A binder for this site on the STAS/SEC14 domain-containing protein faced a mixed chemical problem. The surface, built mostly from helices with some adjoining loop and strand, displayed aliphatic and aromatic side chains among arginines and glutamates. Covering nonpolar groups is generally favorable, whereas taking water away from a charge carries a cost.

Target sequence: MLEIDIDPDRKLMTFRVLGEIDSARLTDLIIEGYQANRSAWTYRRIFDYRRATGLYDYGEVERLLAWWHGETAGMDICNKVAVITNEVLFEVRARVFDEAYTHGQIQTFDRTSKALEWLDSVAPAQSRP

Starting antibody Fv: VH: QVQLQESGPGLVKPSETLSLTCTVSGFSISKYLMHWVRQAPGKGLEWLGVILSEAGPLYNTPFTSRLTISVDTSKNQFSLKLSSVTAADTAVYYCARDPQFAVDHWGQGTLVTVSS VL: EIVLTQSPDFQSVTPKEKVTITCRASQSVGSSLHWYQQKPDQSPKLLIKHASRLASGIPSRFSGSGSGTDFTLTINSLEAEDAATYYCQQMYSLPFTFGQGTKLEIK

Predicted structure:
């Protein structure tokens, strides 16, 4: 379901979602992954859905984002999230969440190298009303 | 006040292009998914497609070759063009606003009749 | 594409009774299932989003439940103004699809 890769040299935390998505379970696993790796909370983040099938339910994405915002309140963290996907529906959904998400930026890419270029850019995190 | 208003000709001849515009007020069209949905007389609802700002539209499969959805953010409008129409395209056409993958507001609908 | 099948197609109901309408998906849609009300000669109106979330301004007598393939819309104490056609819709996968509708009439 979920593989987590921590790269301290690159300050990168990668979540790879595998197989058919069980949305509630996926949210729980991502939260557990964060809780087990608190030292990586300042790292840049990639969520790779290229090997996943199905949809990550809207309400479960909301639950995850609310949890993260609550846990990181007042912390100086990287507020960029890169999503890797081959599917147009995932891209559109990520843009909807990016428009609604006032605590950072979410962008989609079709490959890891482009995600890393964006994550390494010096552009400030976008604040939304 | 969130409002959506469909406009366009109510009668279209077979083989011609059906063209509709949705004008919105009370919100910026660029912030929402915007859908076209139709309902043939006495029938159920049929999803046609969706667009988010200038991201490419997504269409229902049977309409991929005939349907164009486009947006003009400066006018707070988006449009539908359906080419090569037949009597089967006679329906009430609705535009709809969607903030988070559930439609929360619908236009009044406009009946388009395809007839000689 | 995902086919949504509603039951019943039609129901005549006495005011103040509990009404249950079901929507069955041909494959899992998670919780990406919405309910709309359409009164005669009117546009559809959102009732329930994401299976169970009541839309803004909708009376609490309406509720939704379910996940995966089986979903239920409930009207706990039917009022005369609830005479309408009710549609479910999935937005889990393209193309987005609607159920065939359930028409409620008041006796």
């Amino acid at each position: 379901m979920l593989e987590i890769d921590i790269d301290p040299d690159r300050k990168l935390m990668t979540f790879r979602v595998l197989g058919e998505i069980d949305s509630a379970r996926l949210t729980d696993l991502i939260i557990e992954g964060y809780q087990a790796n608190r030292s990586a909370w300042t790292y840049r983040r990639i969520f790779d859905y290229r090997r996943a099938t199905g949809l990550y339910d809207y309400g479960e994405v909301e639950r995850l984002l609310a949890w993260w915002h609550g846990e990181t309140a007042g912390m100086d963290i990287c507020n960029k999230v890169a999503v890797i996907t081959n599917e147009v529906l995932f891209e559109v959904r990520a843009r909807v969440f990016d428009e609604a998400y006032t605590h950072g930026q979410i962008q989609t890419f079709d490959r890891t190298s482009k995600a890393l270029e964006w994550l390494d850019s010096v552009a400030p995190a976008q604040s939304r009303p | 006040q969130v409002q959506l208003q469909e406009s366009g000709p109510g009668l279209v001849k077979p083989s011609e292009t059906l063209s509709l515009t949705c004008t919105v007020s009370g919100f910026s069209i660029s912030k929402y998914l915007m859908h076209w949905v139709r309902q043939a007389p006495g029938k159920g609802l049929e999803w046609l497609g969706v667009i988010l700002s200038e991201a490419g539209p997504l269409y229902n499969t049977p309409f991929t070759s005939r349907l164009t959805i486009s947006v003009d953010t400066s006018k707070n409008q988006f449009s539908l063009k359906l080419s090569s129409v037949t009597a089967a395209d006679t329906a009430v056409y609705y535009c709809a606003r969607d903030p988070q993958f559930a439609v929360d507001h619908w236009g009044q609908g406009t009946l388009v009749t395809v007839s000689s | 594409e995902i086919v949504l099948t509603q039951s019943p197609d039609f129901q005549s109901v006495t005011p103040k009774e509990k009404v249950t309408i079901t929507c069955r998906a041909s494959q899992s849609v998670g919780s990406s299932l919405h309910w709309y009300q359409q009164k005669p000669d009117q546009s559809p109106k959102l009732l329930i989003k994401h299976a169970s979330r009541l839309a803004s301004g909708i009376p609490s007598r309406f509720s939704g439940s379910g996940s995966g393939t089986d979903f239920t819309l409930t009207i706990n104490s039917l009022e005369a103004e609830d005479a309408a056609t009710y549609y479910c819709q999935q937005m889990y996968s393209l193309p987005f699809t609607f159920g065939q509708g359930t028409k409620l009439e008041i006796k």

Numbering is sequential along each chain. Every structure described here, like every gain, loss or tie, was computed rather than measured.

In the starting design, the first baseline, heavy-chain Phe101 lay against target Leu89, Val92, Arg93 and Val96. Heavy-chain Leu33, Leu52 and Leu58 met the same helical stretch, while light-chain Tyr92 covered target Gly54 and Leu55.

For the mutant changing light-chain serine 31 to threonine, predicted binding strength held about level. Threonine kept the backbone hydrogen bond to target Asp57 and added another bond to that residue. The addition brought no evident benefit, and serine stayed.

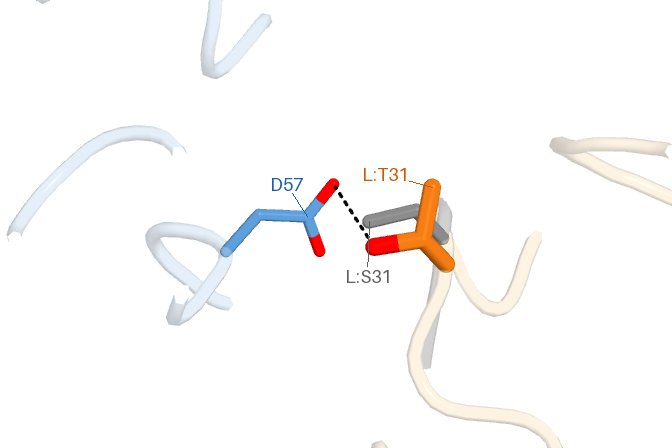
Light-chain serine 31 to threonine beside target Asp57, with the old side chain gray, the new one orange and the target blue. These views use one predicted model apiece and draw its polar contacts as dashes; the discussion ignores those that don't recur across predictions.

Modelled binding by the heavy-chain leucine 52 to valine mutant trailed that of the baseline. Valine still touched target Arg95, but heavy-chain Phe101 lost target Val96 as heavy-chain Leu33 gained target Val92. The shorter side chain may have shifted the neighboring packing unfavorably, and leucine remained.

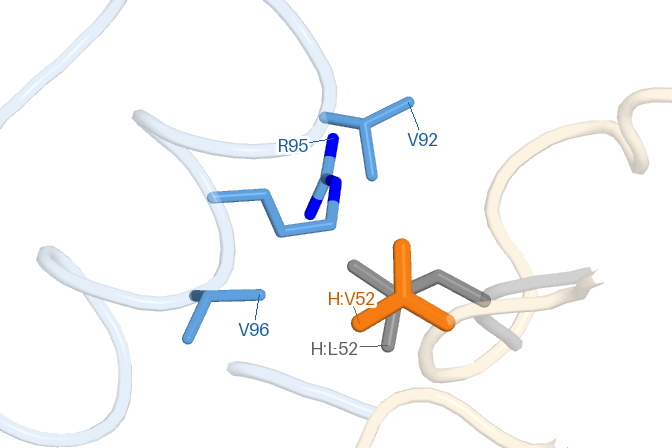
Heavy-chain leucine 52 to valine, with target Val92, Arg95 and Val96.

The model indicated that changing heavy-chain aspartate 98 to glutamate strengthened the interface. Aspartate had no stable partner on the target, whereas glutamate formed a salt bridge with target Arg93, probably because its extra methylene carried the charge far enough. Its CDR-H3 neighbors also shifted: heavy-chain Phe101 exchanged target Leu89 and Val92 for Leu55 and Phe97, and heavy-chain Gln100 lost a hydrogen bond to target Tyr58. This mutant became the baseline.

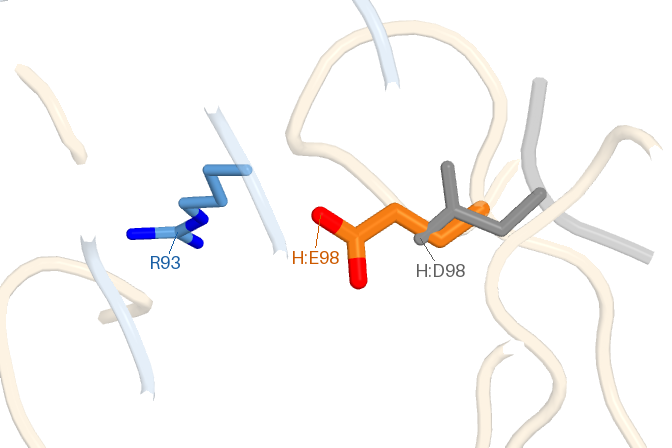
Heavy-chain aspartate 98 to glutamate, with target Arg93.

In the heavy-chain phenylalanine 101 to serine mutant, predicted binding was far weaker than in the baseline. The ring had rested among target Leu55, Tyr58, Arg93 and Phe97, and without it the antibody could not be placed reliably. A small polar side chain presumably left that space unfilled. The edit was dropped.

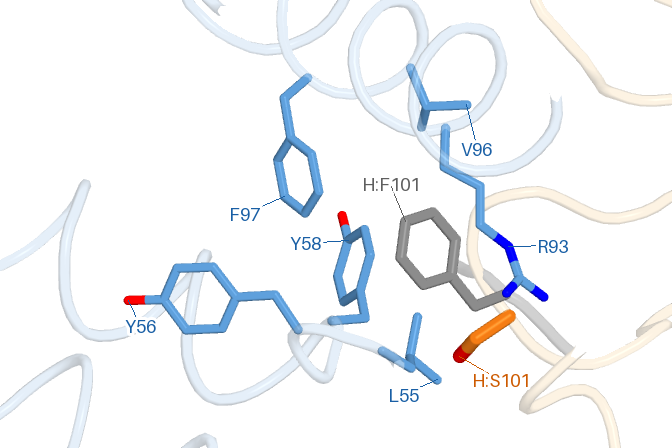
Heavy-chain phenylalanine 101 to serine, overlaid on the baseline pose among target Leu55, Tyr58, Arg93 and Phe97.

Our model suggested that changing light-chain arginine 53 to histidine hardly affected recognition. This CDR-L2 arginine had paired with target Glu62 in the starting design, but it had no lasting contact in the current baseline, and histidine made none either. Arginine was retained.

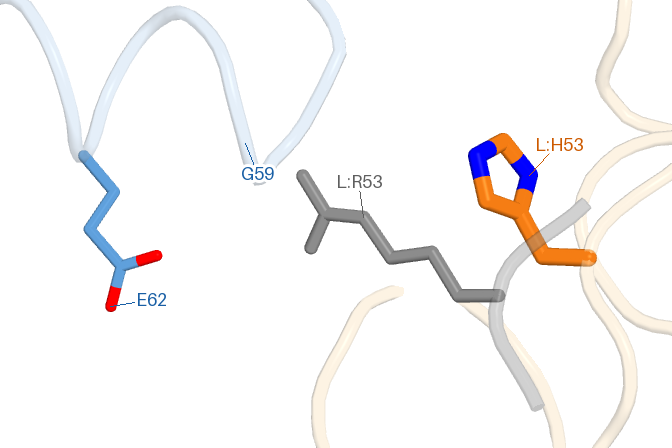
Light-chain arginine 53 to histidine, with target Gly59 and Glu62.

With heavy-chain phenylalanine 101 changed to methionine, computed binding strength fell sharply. No dependable binding arrangement emerged, and phenylalanine stayed. Hydrophobicity alone seemed insufficient here, perhaps because a flexible chain could not reproduce the broad face of a ring against target Tyr58 and Phe97.

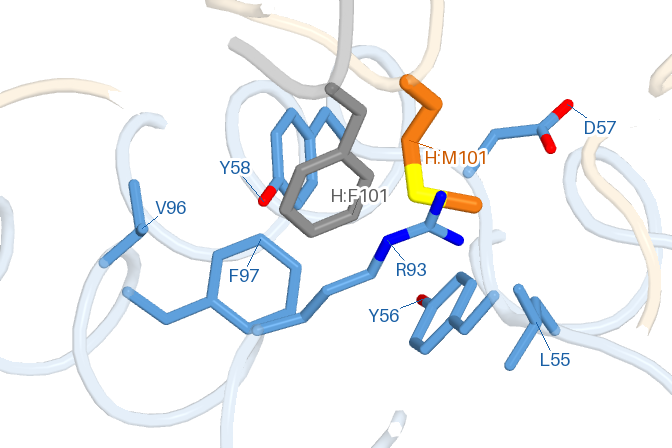
Heavy-chain phenylalanine 101 to methionine, with target Leu55, Tyr58, Arg93 and Phe97.

Predicted binding by the light-chain tyrosine 92 to valine mutant resembled that of the baseline. Valine preserved the packing against target Gly54 and Leu55, and light-chain Ser28 gained a hydrogen bond to target Glu20. This CDR-L3 position apparently did not require a ring, though the baseline kept its tyrosine.

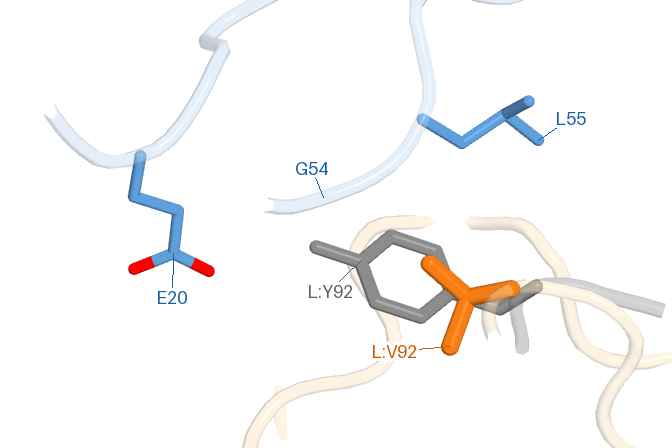
Light-chain tyrosine 92 to valine, with target Glu20, Gly54 and Leu55.

The next mutant combined heavy-chain leucine 52 to tyrosine, heavy-chain phenylalanine 101 to tyrosine and light-chain serine 31 to histidine. In the model, these edits greatly weakened the interface. The two heavy-chain residues had supplied nonpolar packing, while the serine only grazed target Asp57. The new complex was too uncertain to assign the loss to one edit, and none was kept.

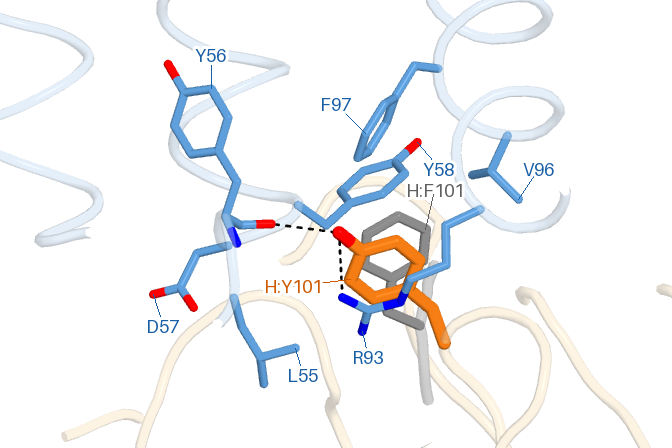
Heavy-chain phenylalanine 101 to tyrosine within the combined mutant, with target Leu55, Tyr58, Arg93 and Phe97.

In the light-chain tyrosine 92 to tryptophan mutant, the computed hold on the target was weaker than in the baseline. Tryptophan maintained contact with target Gly54 but lost Leu55. Since both tyrosine and valine reached that leucine, the larger indole probably fitted less well. Tyrosine stayed.

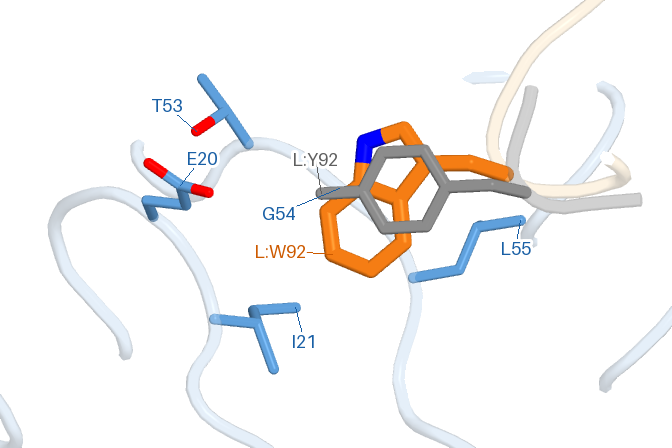
Light-chain tyrosine 92 to tryptophan, with target Glu20, Gly54 and Leu55.

Our model suggested that changing heavy-chain leucine 33 to valine severely hindered recognition. This CDR-H1 leucine had packed against target Val92 and Val96, which valine scarcely reached. The salt bridge from heavy-chain Glu98 to target Arg93 also disappeared, and a new hydrogen bond from light-chain Ser31 to target Asp57 did not compensate. Side-chain length appeared to matter, and leucine was kept.

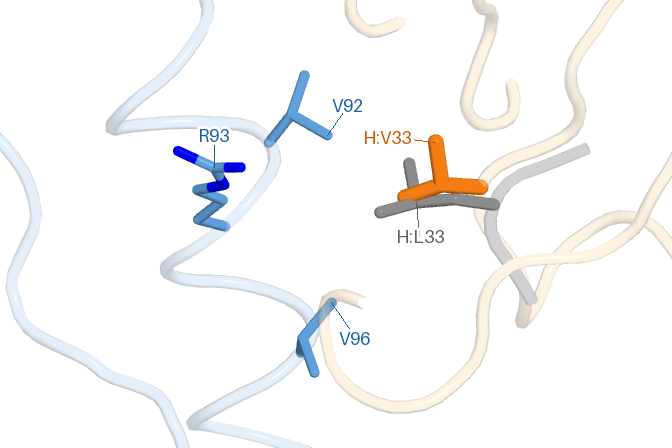
Heavy-chain leucine 33 to valine, with target Val92, Arg93 and Val96.

For heavy-chain phenylalanine 101 to tyrosine on its own, predicted binding strength shrank drastically. No reliable structure was available to show why, although the added hydroxyl may have been hard to accommodate near target Leu55 and Phe97. This edit, also discarded, could by itself have accounted for the loss in the earlier combination.

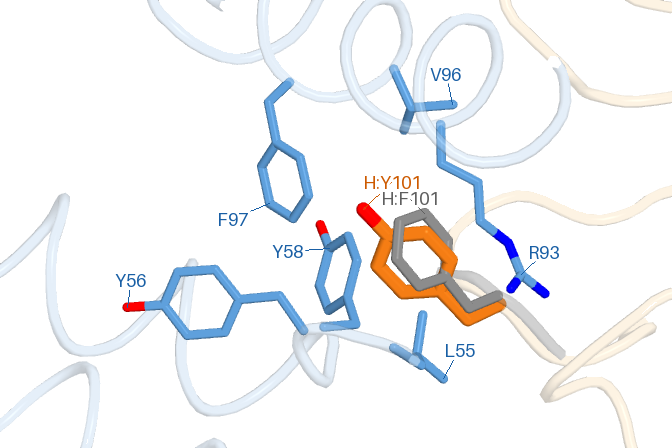
Heavy-chain phenylalanine 101 to tyrosine, overlaid on the baseline pose among target Leu55, Tyr58, Arg93 and Phe97.

Another mutant joined heavy-chain glutamine 100 to tryptophan with light-chain methionine 91 to tyrosine and light-chain tyrosine 92 to histidine. Its modelled binding fell far behind the baseline. The original residues had, respectively, packed against target Tyr58, made a backbone hydrogen bond to Arg93, and covered Gly54 and Leu55. Their replacements could not be positioned with confidence. Crowding was a possible cause, and all three were set aside.

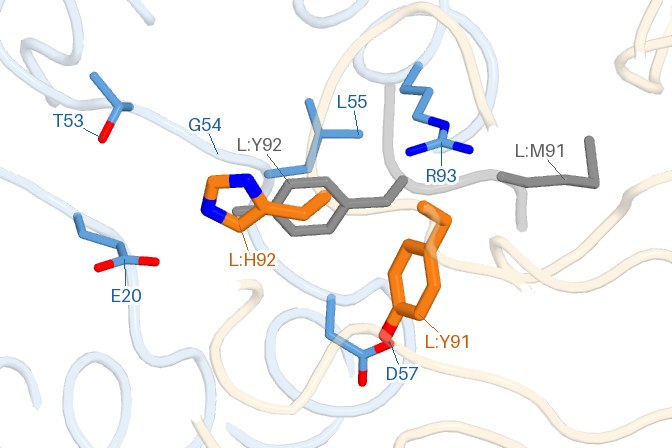
Light-chain tyrosine 92 to histidine and methionine 91 to tyrosine, with target Gly54, Leu55 and Arg93.

According to the model, changing heavy-chain glutamine 100 to arginine strengthened the interface. Arginine kept the packing against target Tyr58 and added a salt bridge with target Glu62. Its long aliphatic stem and charged tip seemed well suited to an aromatic ring beside an acid. The edit joined heavy-chain Glu98 in the baseline.

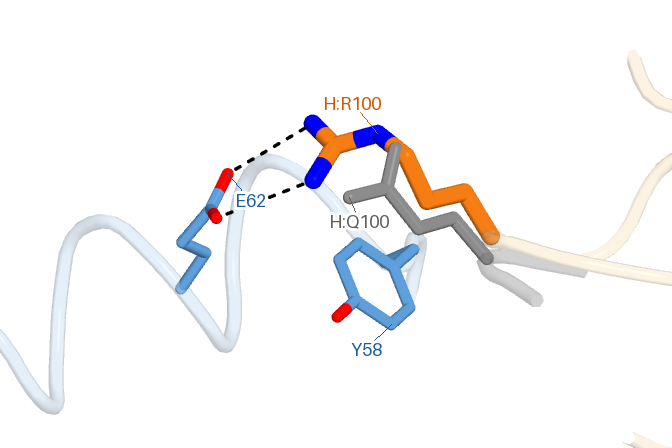
Heavy-chain glutamine 100 to arginine, with target Tyr58 and Glu62.

In the mutant carrying heavy-chain leucine 58 to aspartate, heavy-chain phenylalanine 101 to proline and light-chain serine 28 to tyrosine, expected binding was much weaker than in the baseline. The leucine had covered target Val88, Leu89 and Val92, while the serine only brushed target Glu20. No trustworthy complex resulted. Putting a charge against that nonpolar patch and removing the phenyl ring were both plausible causes, and the baseline stood.

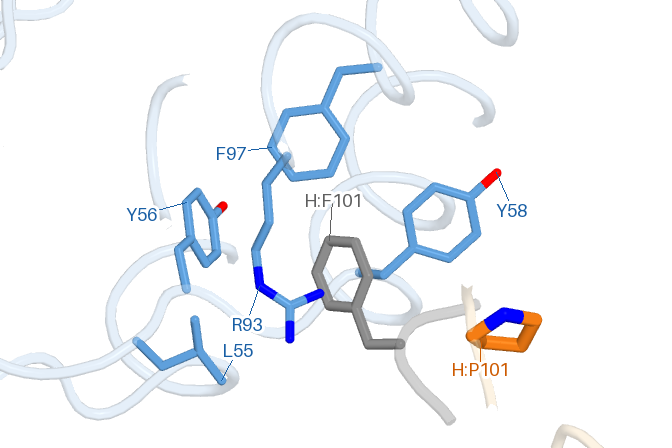
Heavy-chain phenylalanine 101 to proline, with target Leu55, Tyr58, Arg93 and Phe97.

Our model suggested that heavy-chain leucine 52 to phenylalanine, heavy-chain glycine 56 to proline and light-chain serine 28 to arginine together enhanced recognition. In CDR-H2, Phe52 retained target Arg95 and Val96 and extended to Glu99, while Pro56, like glycine, had no steady contact. Light-chain Arg28 formed a salt bridge with target Glu20, although heavy-chain Glu98 lost its bridge to target Arg93. Broader packing and the new charge pair may both have helped, but no edit was tested alone. All three entered the baseline.

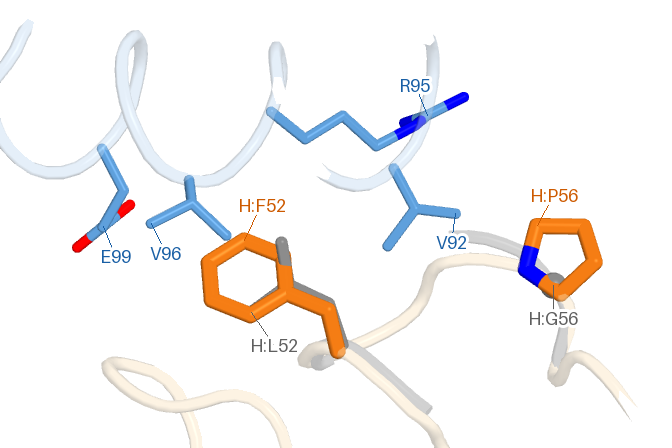
Heavy-chain leucine 52 to phenylalanine and glycine 56 to proline, with target Val92, Arg95, Val96 and Glu99.

For the heavy-chain phenylalanine 52 to asparagine mutant, computed binding strength dropped steeply. The ring had spanned target Arg95, Val96 and Glu99, and with asparagine the model found no convincing placement. A small amide probably offered too little nonpolar surface, consistent with the earlier valine result. Phenylalanine remained.

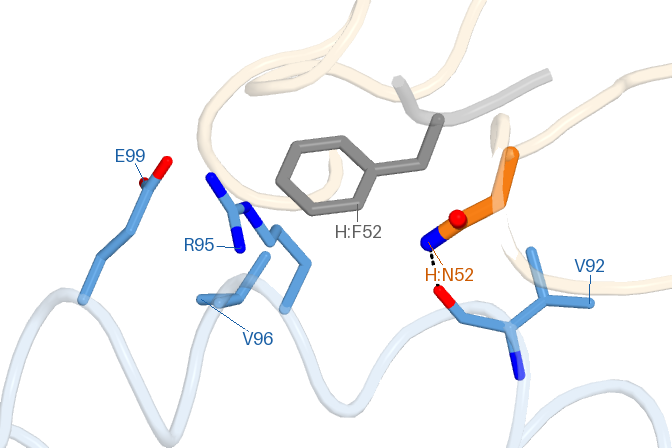
Heavy-chain phenylalanine 52 to asparagine, with target Val92, Arg95, Val96 and Glu99.

With the heavy-chain edits phenylalanine 52 to leucine, arginine 100 to glutamine and phenylalanine 101 to tryptophan, predicted binding trailed the baseline. The two reversions gave up packing against target Glu99 and the salt bridge to target Glu62. Tryptophan kept the phenyl ring's partners and added target Val96 and a hydrogen bond to the backbone of target Tyr56, while heavy-chain Glu98 regained its bridge. The indole therefore seemed to fit, but its effect could not be separated from the reversions. The mutant was not adopted.

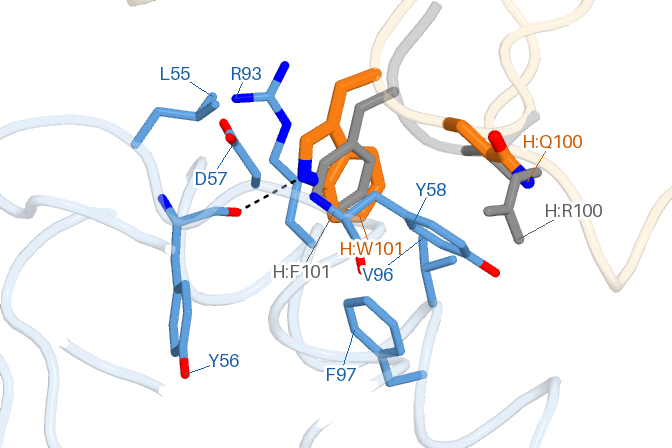
Heavy-chain phenylalanine 101 to tryptophan and arginine 100 to glutamine, with target Tyr56, Tyr58, Arg93, Val96 and Phe97.

The best design of the series carried heavy-chain Phe52, Pro56, Glu98 and Arg100 together with light-chain Arg28. It was predicted to bind far better than the start, through a confidently modelled interface.

Final sequence: VH: QVQLQESGPGLVKPSETLSLTCTVSGFSISKYLMHWVRQAPGKGLEWLGVIFSEAPPLYNTPFTSRLTISVDTSKNQFSLKLSSVTAADTAVYYCAREPRFAVDHWGQGTLVTVSS VL: EIVLTQSPDFQSVTPKEKVTITCRASQRVGSSLHWYQQKPDQSPKLLIKHASRLASGIPSRFSGSGSGTDFTLTINSLEAEDAATYYCQQMYSLPFTFGQGTKLEIK

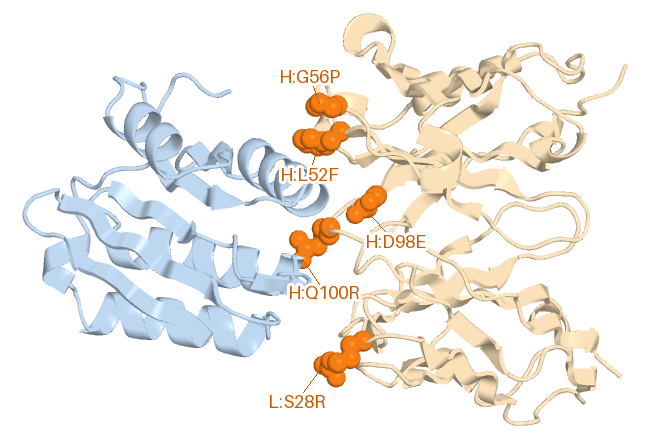
The whole final complex, with the target pale blue, the binder pale orange and side chains that differ from the start as orange spheres.

Overall, the predictions favored a closely fitted nonpolar core. They preferred phenylalanine at heavy-chain 101 against target Leu55, Tyr58, Arg93 and Phe97, the reach of leucine at heavy-chain 33, and a large hydrophobic residue at heavy-chain 52. Heavy-chain Leu58 and light-chain Leu94 and Phe96 covered target Leu89, and either tyrosine or valine served at light-chain 92.

Around this core, the predictions favored long side chains of complementary charge: arginine at heavy-chain 100 for target Glu62 and, less certainly, at light-chain 28 for target Glu20, alongside heavy-chain Lys31 for target Glu99. Glutamate outranked aspartate at heavy-chain 98, although its salt bridge was absent from the final model. The edits to avoid were serine, methionine or tyrosine at heavy-chain 101, shorter side chains at heavy-chain 33 and 52, and tryptophan at light-chain 92.